# Substitutions in a nanobody directed at Wanjuvirus deoxynucleoside monophosphate kinase

The site considered here on Wanjuvirus deoxynucleoside monophosphate kinase mixes aromatic and aliphatic side chains with charged and polar groups, spread over helices, strands and loops. A binder must cover the nonpolar surface while compensating any polar groups that it screens from water. All structures and binding changes described here are computed rather than measured, and come from a model's assessment of predicted interfaces.

Target sequence: MKVILLNGPIGSGKDTIGAALFRALVQRGLRVRMASFKAAIWKVLGRHFGLTTEQVKHLQCAHDNRVLKERPQALLYGRSTREALIYISEEVVKPNCGVDYFGRQVADYLQGDERYDDPFDFAIITDSGFIEELQPVAHRYSSYVFRLMGRGTFEGDSRRYLEWAECVEAGVLAMKDIHLEEGHPEYAVDEILLSIN

Starting nanobody (VHH) sequence: QVQLVESGGGLVQAGGSLRLSCAASGRTSNIAPVGWFRQAPGKEREFVAVVSWIWGTIDYAHSVKGRFTISRDNAKNTVYLQMNSLKPEDTAVYYCAVTVDGGRGGPTKYWGQGTQVTVSS

Backbone model:
Amino acid sequence: MKVILLNGPIGSGKDTIGAALFRALVQRGLRVRMASFKAAIWKVLGRHFGLTTEQVKHLQCAHDNRVLKERPQALLYGRSTREALIYISEEVVKPNCGVDYFGRQVADYLQGDERYDDPFDFAIITDSGFIEELQPVAHRYSSYVFRLMGRGTFEGDSRRYLEWAECVEAGVLAMKDIHLEEGHPEYAVDEILLSIN
Amino acid sequence: QVQLVESGGGLVQAGGSLRLSCAASGRTSNIAPVGWFRQAPGKEREFVAVVSWIWGTIDYAHSVKGRFTISRDNAKNTVYLQMNSLKPEDTAVYYCAVTVDGGRGGPTKYWGQGTQVTVSS
């Protein structure tokens, strides 16, 4: 299985490009799945606060809203969803499970059950931005990093552009900068498809 | 299995040049990135340069940019590191490393044994 990692800021169109890559690869008859480092943290949050699947979905919806993500939540003992995710990451997971825990969770998810599942050809991850999360994935899977350049900003985000040095050390097979054109996400999609051919 | 042999190290005066070679042998068909790393005595290994075999993209550590050039000879399965304007702080053991795409087996990283570069004042 090959892993495509999109590394870009909010406003780069990473989710649009990821969805288009997914559709294009499926249209070619390939087995493709989406994965997210962020999905793993929501699972831990739900377990830590003793929440149901519906309660976690409610909080995820609140987090997708710029205003509601700052609102205190009774289910989180007065924390906002933003504060709770920081708390889970920095106070619960990293001290007890290691800085690479979310990467290990995604790598395990991508493996599935090899005894019963048909193998996937590709996985697409759109929320990369920490080498510690990427390292367990790149250690197990043939991984390709695409940095989405020219649109969006990492301002106010703990994520950043990954560097060649750290990606090579982690076992990434290739990395490339994709220079975005406003209004033309299909150009980025086409370039990525040609690169993974 | 891939085997890597570095050569071209030695003693050189500051301002001089050396060319390192990394020859790959064995099952080389799935080599992806080829990189140079160095380790000075008492220091951690550090990145120097990389070339992506797949895409031909190249990058350098900031400390060597403009002085070092990585290149490849596909016919010989060899990667070169041309080191110009050498400084005493470039003194280290230089290693080449490759990552091989193992498909379902995942990536595997191979290291050479290293070659000593000594730059005198």

Residues are numbered sequentially along each chain, not by an antibody scheme. At the start, binder Trp55 in CDR2 lies against target Tyr144, Phe146, Ala174, Met175 and Lys176, and hydrogen-bonds to the backbone of Ser195. Binder Ala32, Pro33, Thr99 and Asp101 gather around target Leu173. Binder Phe37, Phe47, Val50 and Asp59 cover the target helix bearing Trp164, Ala165, Val168 and Glu169. Each step modifies the best design so far, called the reference, and is compared with it.

Step 1. With W53L in CDR2, predicted affinity increases. Neither tryptophan nor the smaller leucine makes a consistent contact with the target, so the contacts do not explain the gain. Leu53 is carried forward.

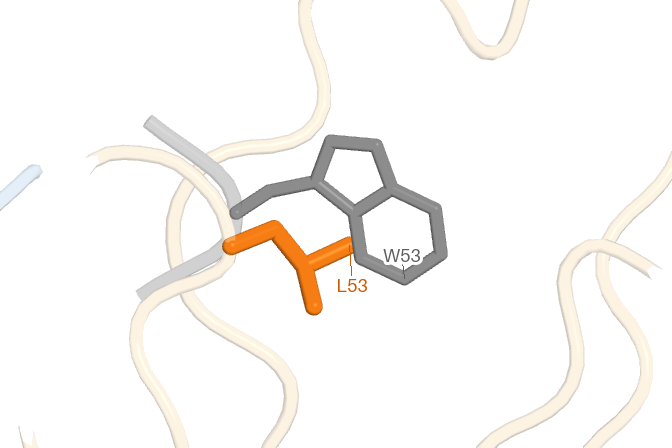
The W53L site, with the old side chain in gray and the new one in orange; target residues, blue in close-ups, are too distant to be drawn here. Only one of the repeated predictions is pictured each time, with dashes for its possible hydrogen bonds; the discussion ignores those that don't recur across predictions.

Step 2. T57A + D101N ranks far lower. In the reference, Thr57 in CDR2 grazes target Trp164 and Met175, while Asp101 in CDR3 hydrogen-bonds to target Ser142 and rests against Leu173. The variant cannot be placed reliably on the target, so its contacts are unknown. Neither substitution can be blamed individually, and both are discarded.

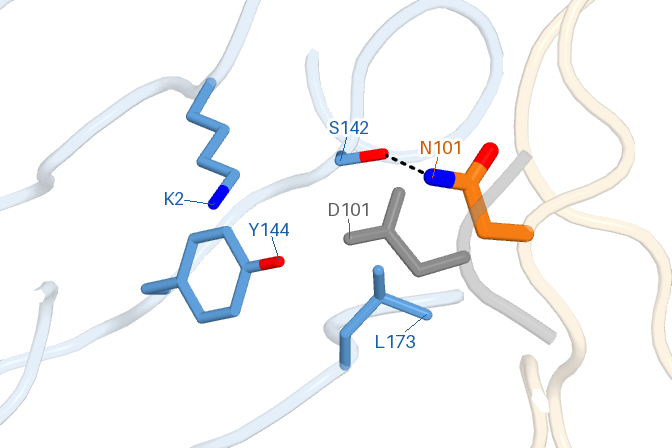
D101N beside target Lys2, Ser142, Tyr144 and Leu173.

Step 3. S52N in CDR2 makes the modelled interaction much weaker. Binder Ser52 sits against target Trp164 in the reference, whereas the asparagine variant has no dependable binding geometry. One possible reading is that the space beside the indole ring is too tight for the larger amide. Serine stays.

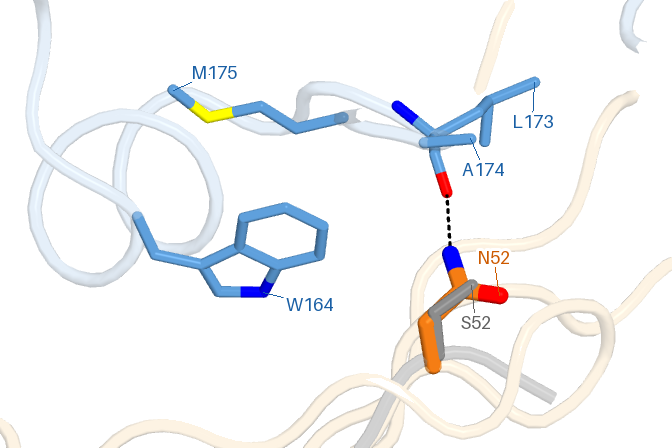
S52N with target Trp164, Leu173, Ala174 and Met175.

Step 4. After D101I, predicted affinity falls sharply. Isoleucine has no polar group to replace the aspartate's hydrogen bond to target Ser142, and the position of the nanobody becomes uncertain. This suggests that hydrophobic character is not enough here, despite the neighbouring target Leu173. The reference is unchanged.

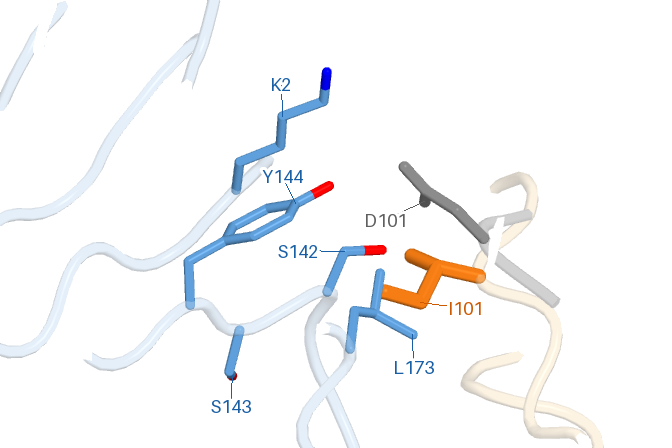
D101I laid onto the earlier design's pose, near target Lys2, Ser142, Ser143, Tyr144 and Leu173.

Step 5. The predicted effect of V50L + T99H is strongly negative. Val50 in CDR2 contacts target Trp164 and Val168, and Thr99 in CDR3 contacts target Leu173. Both replacements are larger, and no convincing complex emerges. Crowding at either position could be responsible, but the pair does not reveal which. Neither is kept.

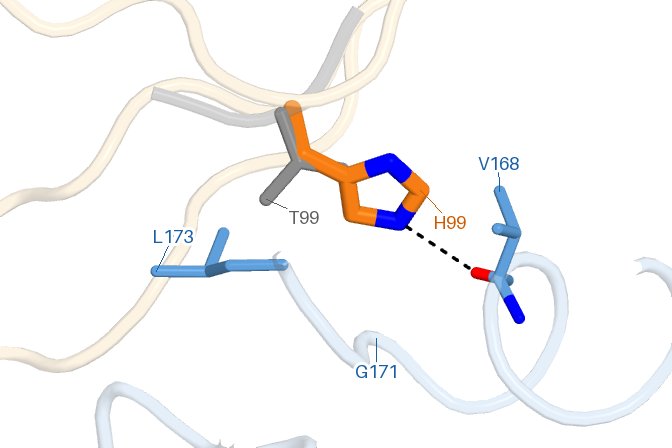
T99H alongside target Val168, Gly171 and Leu173.

Step 6. T57Y produces a large decrease in predicted affinity. Threonine only brushes target Trp164 and Met175, and with tyrosine the model finds no well-defined arrangement of the two proteins. A light contact apparently need not mean that there is room for an aromatic ring. The reference stands.

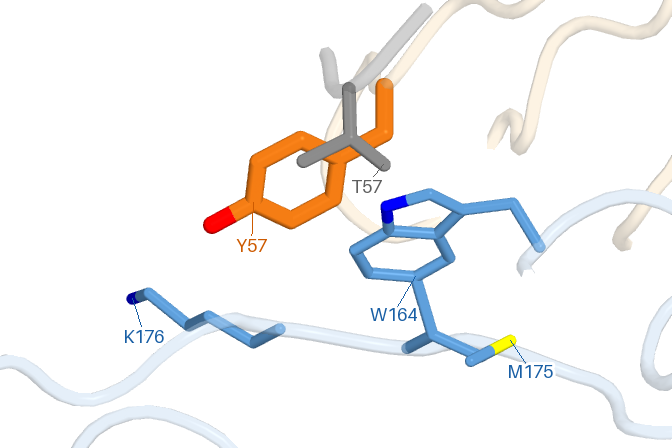
T57Y near target Trp164, Met175 and Lys176.

Step 7. G102Y in CDR3 ranks lower. Neither residue engages the target persistently, leaving the loss without a direct explanation at the interface. Glycine may permit a loop conformation that tyrosine disfavors, and it is retained.

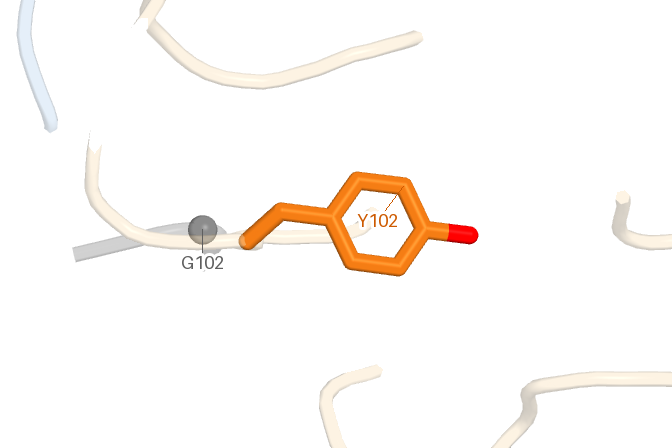
The G102Y site, with no target residue close enough to be drawn.

Step 8. With T57N, the modelled interaction gets stronger. In place of threonine's marginal contacts, asparagine lies against target Trp164 and hydrogen-bonds to the backbone of Met175. Elsewhere, binder Pro107 gains a contact with target Arg140. The compact amide probably has the reach and polarity to meet the target strand without tyrosine's bulk. Asn57 joins the reference.

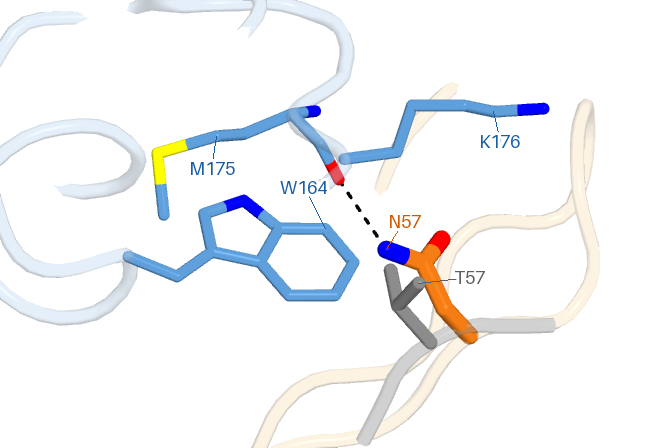
T57N with target Trp164, Met175 and Lys176.

Step 9. For G103L + K109R, both in CDR3, predicted affinity decreases. Position 103 only skims target Ser142, before and after. Binder Lys109 hydrogen-bonds to the backbones of target Val168 and Glu169; arginine keeps the first bond and adds packing against Val168, but loses the second. That loss, or a stiffer loop without the glycine, may account for the result. The pair is dropped.

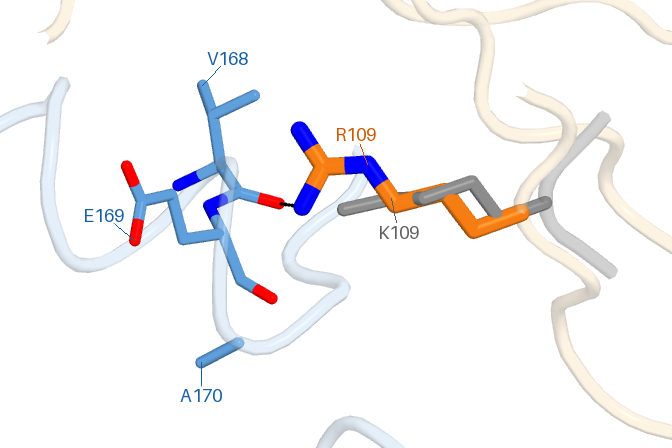
K109R beside target Val168, Glu169 and Ala170.

Step 10. D101H has a strongly negative predicted effect. Histidine still touches target Leu173, but the hydrogen bond to Ser142 disappears. Binder Phe37 also loses target Glu169, and binder Pro107 loses target His139 and Arg140, while binder Ile54 gains target Tyr144, Leu173 and Ala174. These scattered changes suggest that the nanobody shifts, and that Asp101 helps to orient it. Aspartate remains.

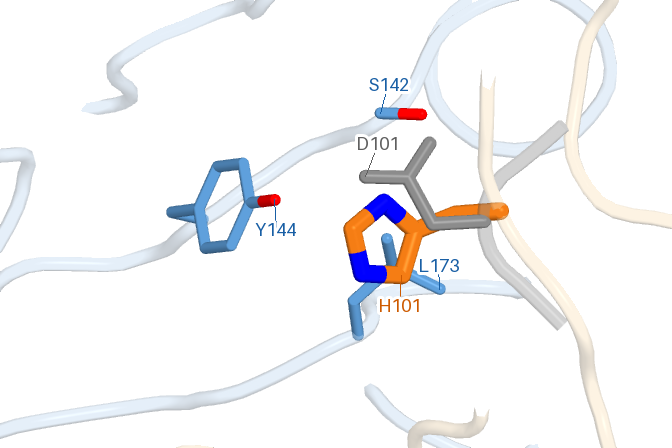
D101H near target Ser142, Tyr144 and Leu173.

Step 11. D59I in CDR2 ranks much lower. Binder Asp59 rests on target Trp164, close to the like charge of target Glu163. Isoleucine removes that potential repulsion and still touches Trp164, but binder Ser52 loses its own contact with the tryptophan. The branched side chain may disturb local packing by more than the charge relief is worth. It is not adopted.

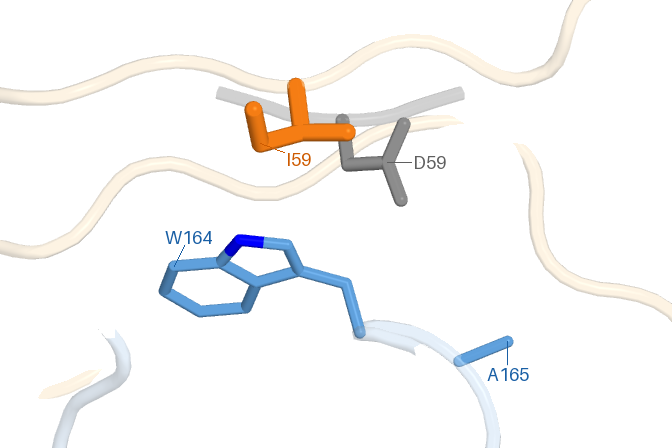
D59I with target Trp164 and Ala165.

Step 12. With P33N + I58T, predicted affinity rises. Pro33 in CDR1 makes nonpolar contacts with target Val168 and Leu173, whereas asparagine hydrogen-bonds to the backbones of target Val172 and Leu173. Position 58 in CDR2 stays at the fringe of target Trp164. Two contacts lapse: binder Thr99 with target Leu173, and binder Pro107 with target Arg140. The new hydrogen bonds are a plausible source of the gain, although neither substitution is tested alone. Both are carried forward.

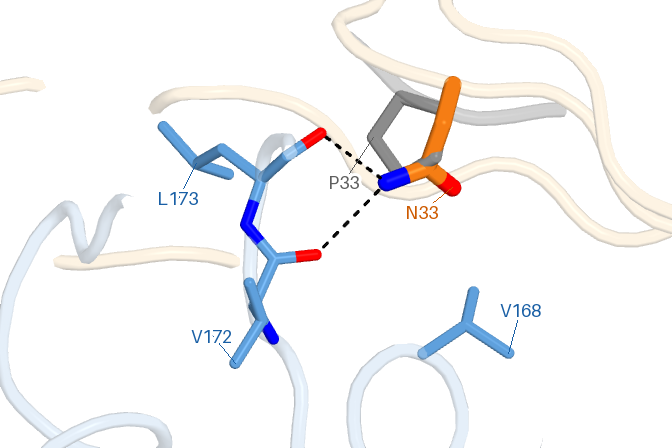
P33N alongside target Val168, Val172 and Leu173.

Step 13. D101T + R104L weakens the modelled interaction. Threonine keeps the contact with target Leu173 but, despite its hydroxyl, makes no hydrogen bond to Ser142. Leucine gives up the faint contact of binder Arg104 with target Pro119. Binder Thr99 and Pro107 now reach target Leu173, and Pro107 leaves target His139. The missing hydrogen bond fits the other results at position 101, but R104L may also matter. Neither substitution is retained.

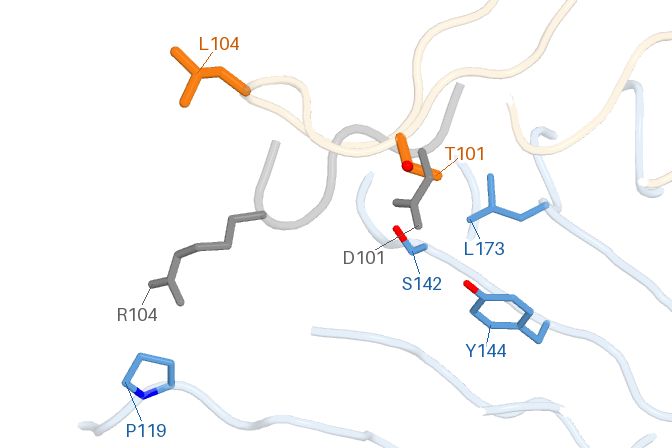
D101T + R104L with target Pro119, Ser142, Tyr144 and Leu173.

Step 14. N57M causes a steep fall in predicted affinity. Methionine loses the hydrogen bond to the backbone of target Met175 and makes only glancing contact with that residue and Trp164. Together with the threonine and tyrosine results, this points to a need for a well-placed amide more than for added size. Asn57 stays.

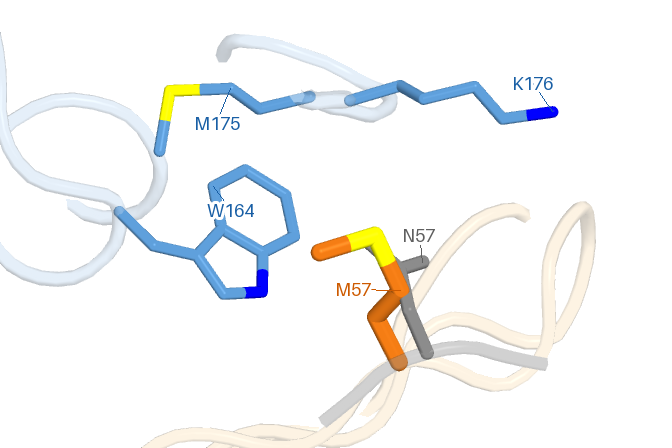
N57M beside target Trp164, Met175 and Lys176.

Step 15. P107W in CDR3 ranks far lower. Proline nestles against target His139 and Tyr141. Tryptophan instead contacts target Ala170 and Gly171, with a hydrogen bond to the Ala170 backbone. These new contacts seem unable to replace the original packing, or perhaps the loop shape that proline imposes. Proline is kept.

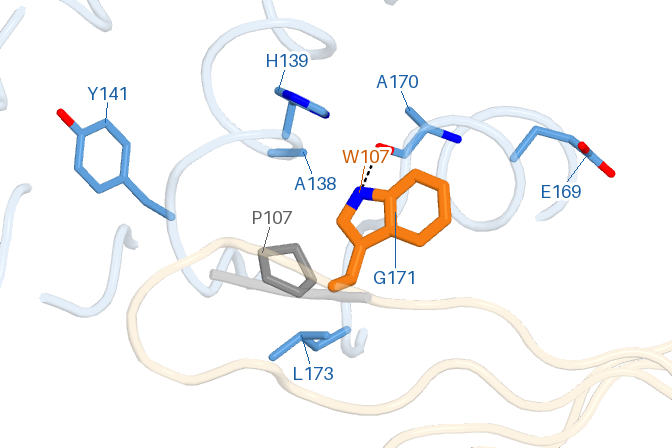
P107W among target residues including His139, Tyr141, Ala170 and Gly171.

The best design overall is the reference established in step 12, which carries P33N + W53L + T57N + I58T. It ranks far higher than the starting nanobody, and its interface is predicted with confidence.

Final sequence: QVQLVESGGGLVQAGGSLRLSCAASGRTSNIANVGWFRQAPGKEREFVAVVSLIWGNTDYAHSVKGRFTISRDNAKNTVYLQMNSLKPEDTAVYYCAVTVDGGRGGPTKYWGQGTQVTVSS

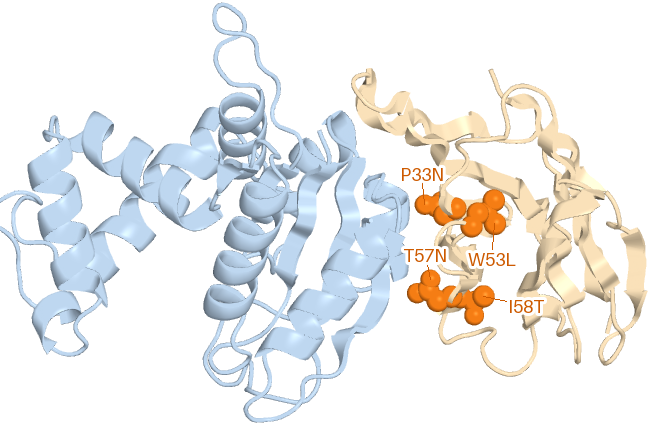
The whole final complex, with the target in pale blue, the binder in pale orange and the side chains that differ from the start as orange spheres.

For this target, the predictions favor nonpolar packing combined with hydrogen bonds to exposed backbone. Binder Trp55 supplies a large aromatic surface to the patch around target Tyr144 and Phe146, and binder Phe37 and Phe47 cover the helix around target Val168, although none of these three is varied. Around target Trp164, the preferred binder side chains are compact: Val50, Ser52, Asn57 and Asp59, the last despite a nearby negative charge. Binder Pro107 suits the surface at target His139 and Tyr141.

The favored polar contacts come from binder Asn57 to the backbone of target Met175, and from binder Asp101 to target Ser142. Paired substitutions give less direct support to binder Asn33 at the backbone of target Val172 and Leu173, and to binder Lys109 at that of target Val168. Leucine is preferred to tryptophan at binder position 53, without an evident contact. The predictions argue against replacing binder Asp101, enlarging Ser52 or Pro107, placing bulky or nonpolar side chains at 57 and 59, and exchanging the CDR3 glycines for large residues, with the clearer evidence at Gly102.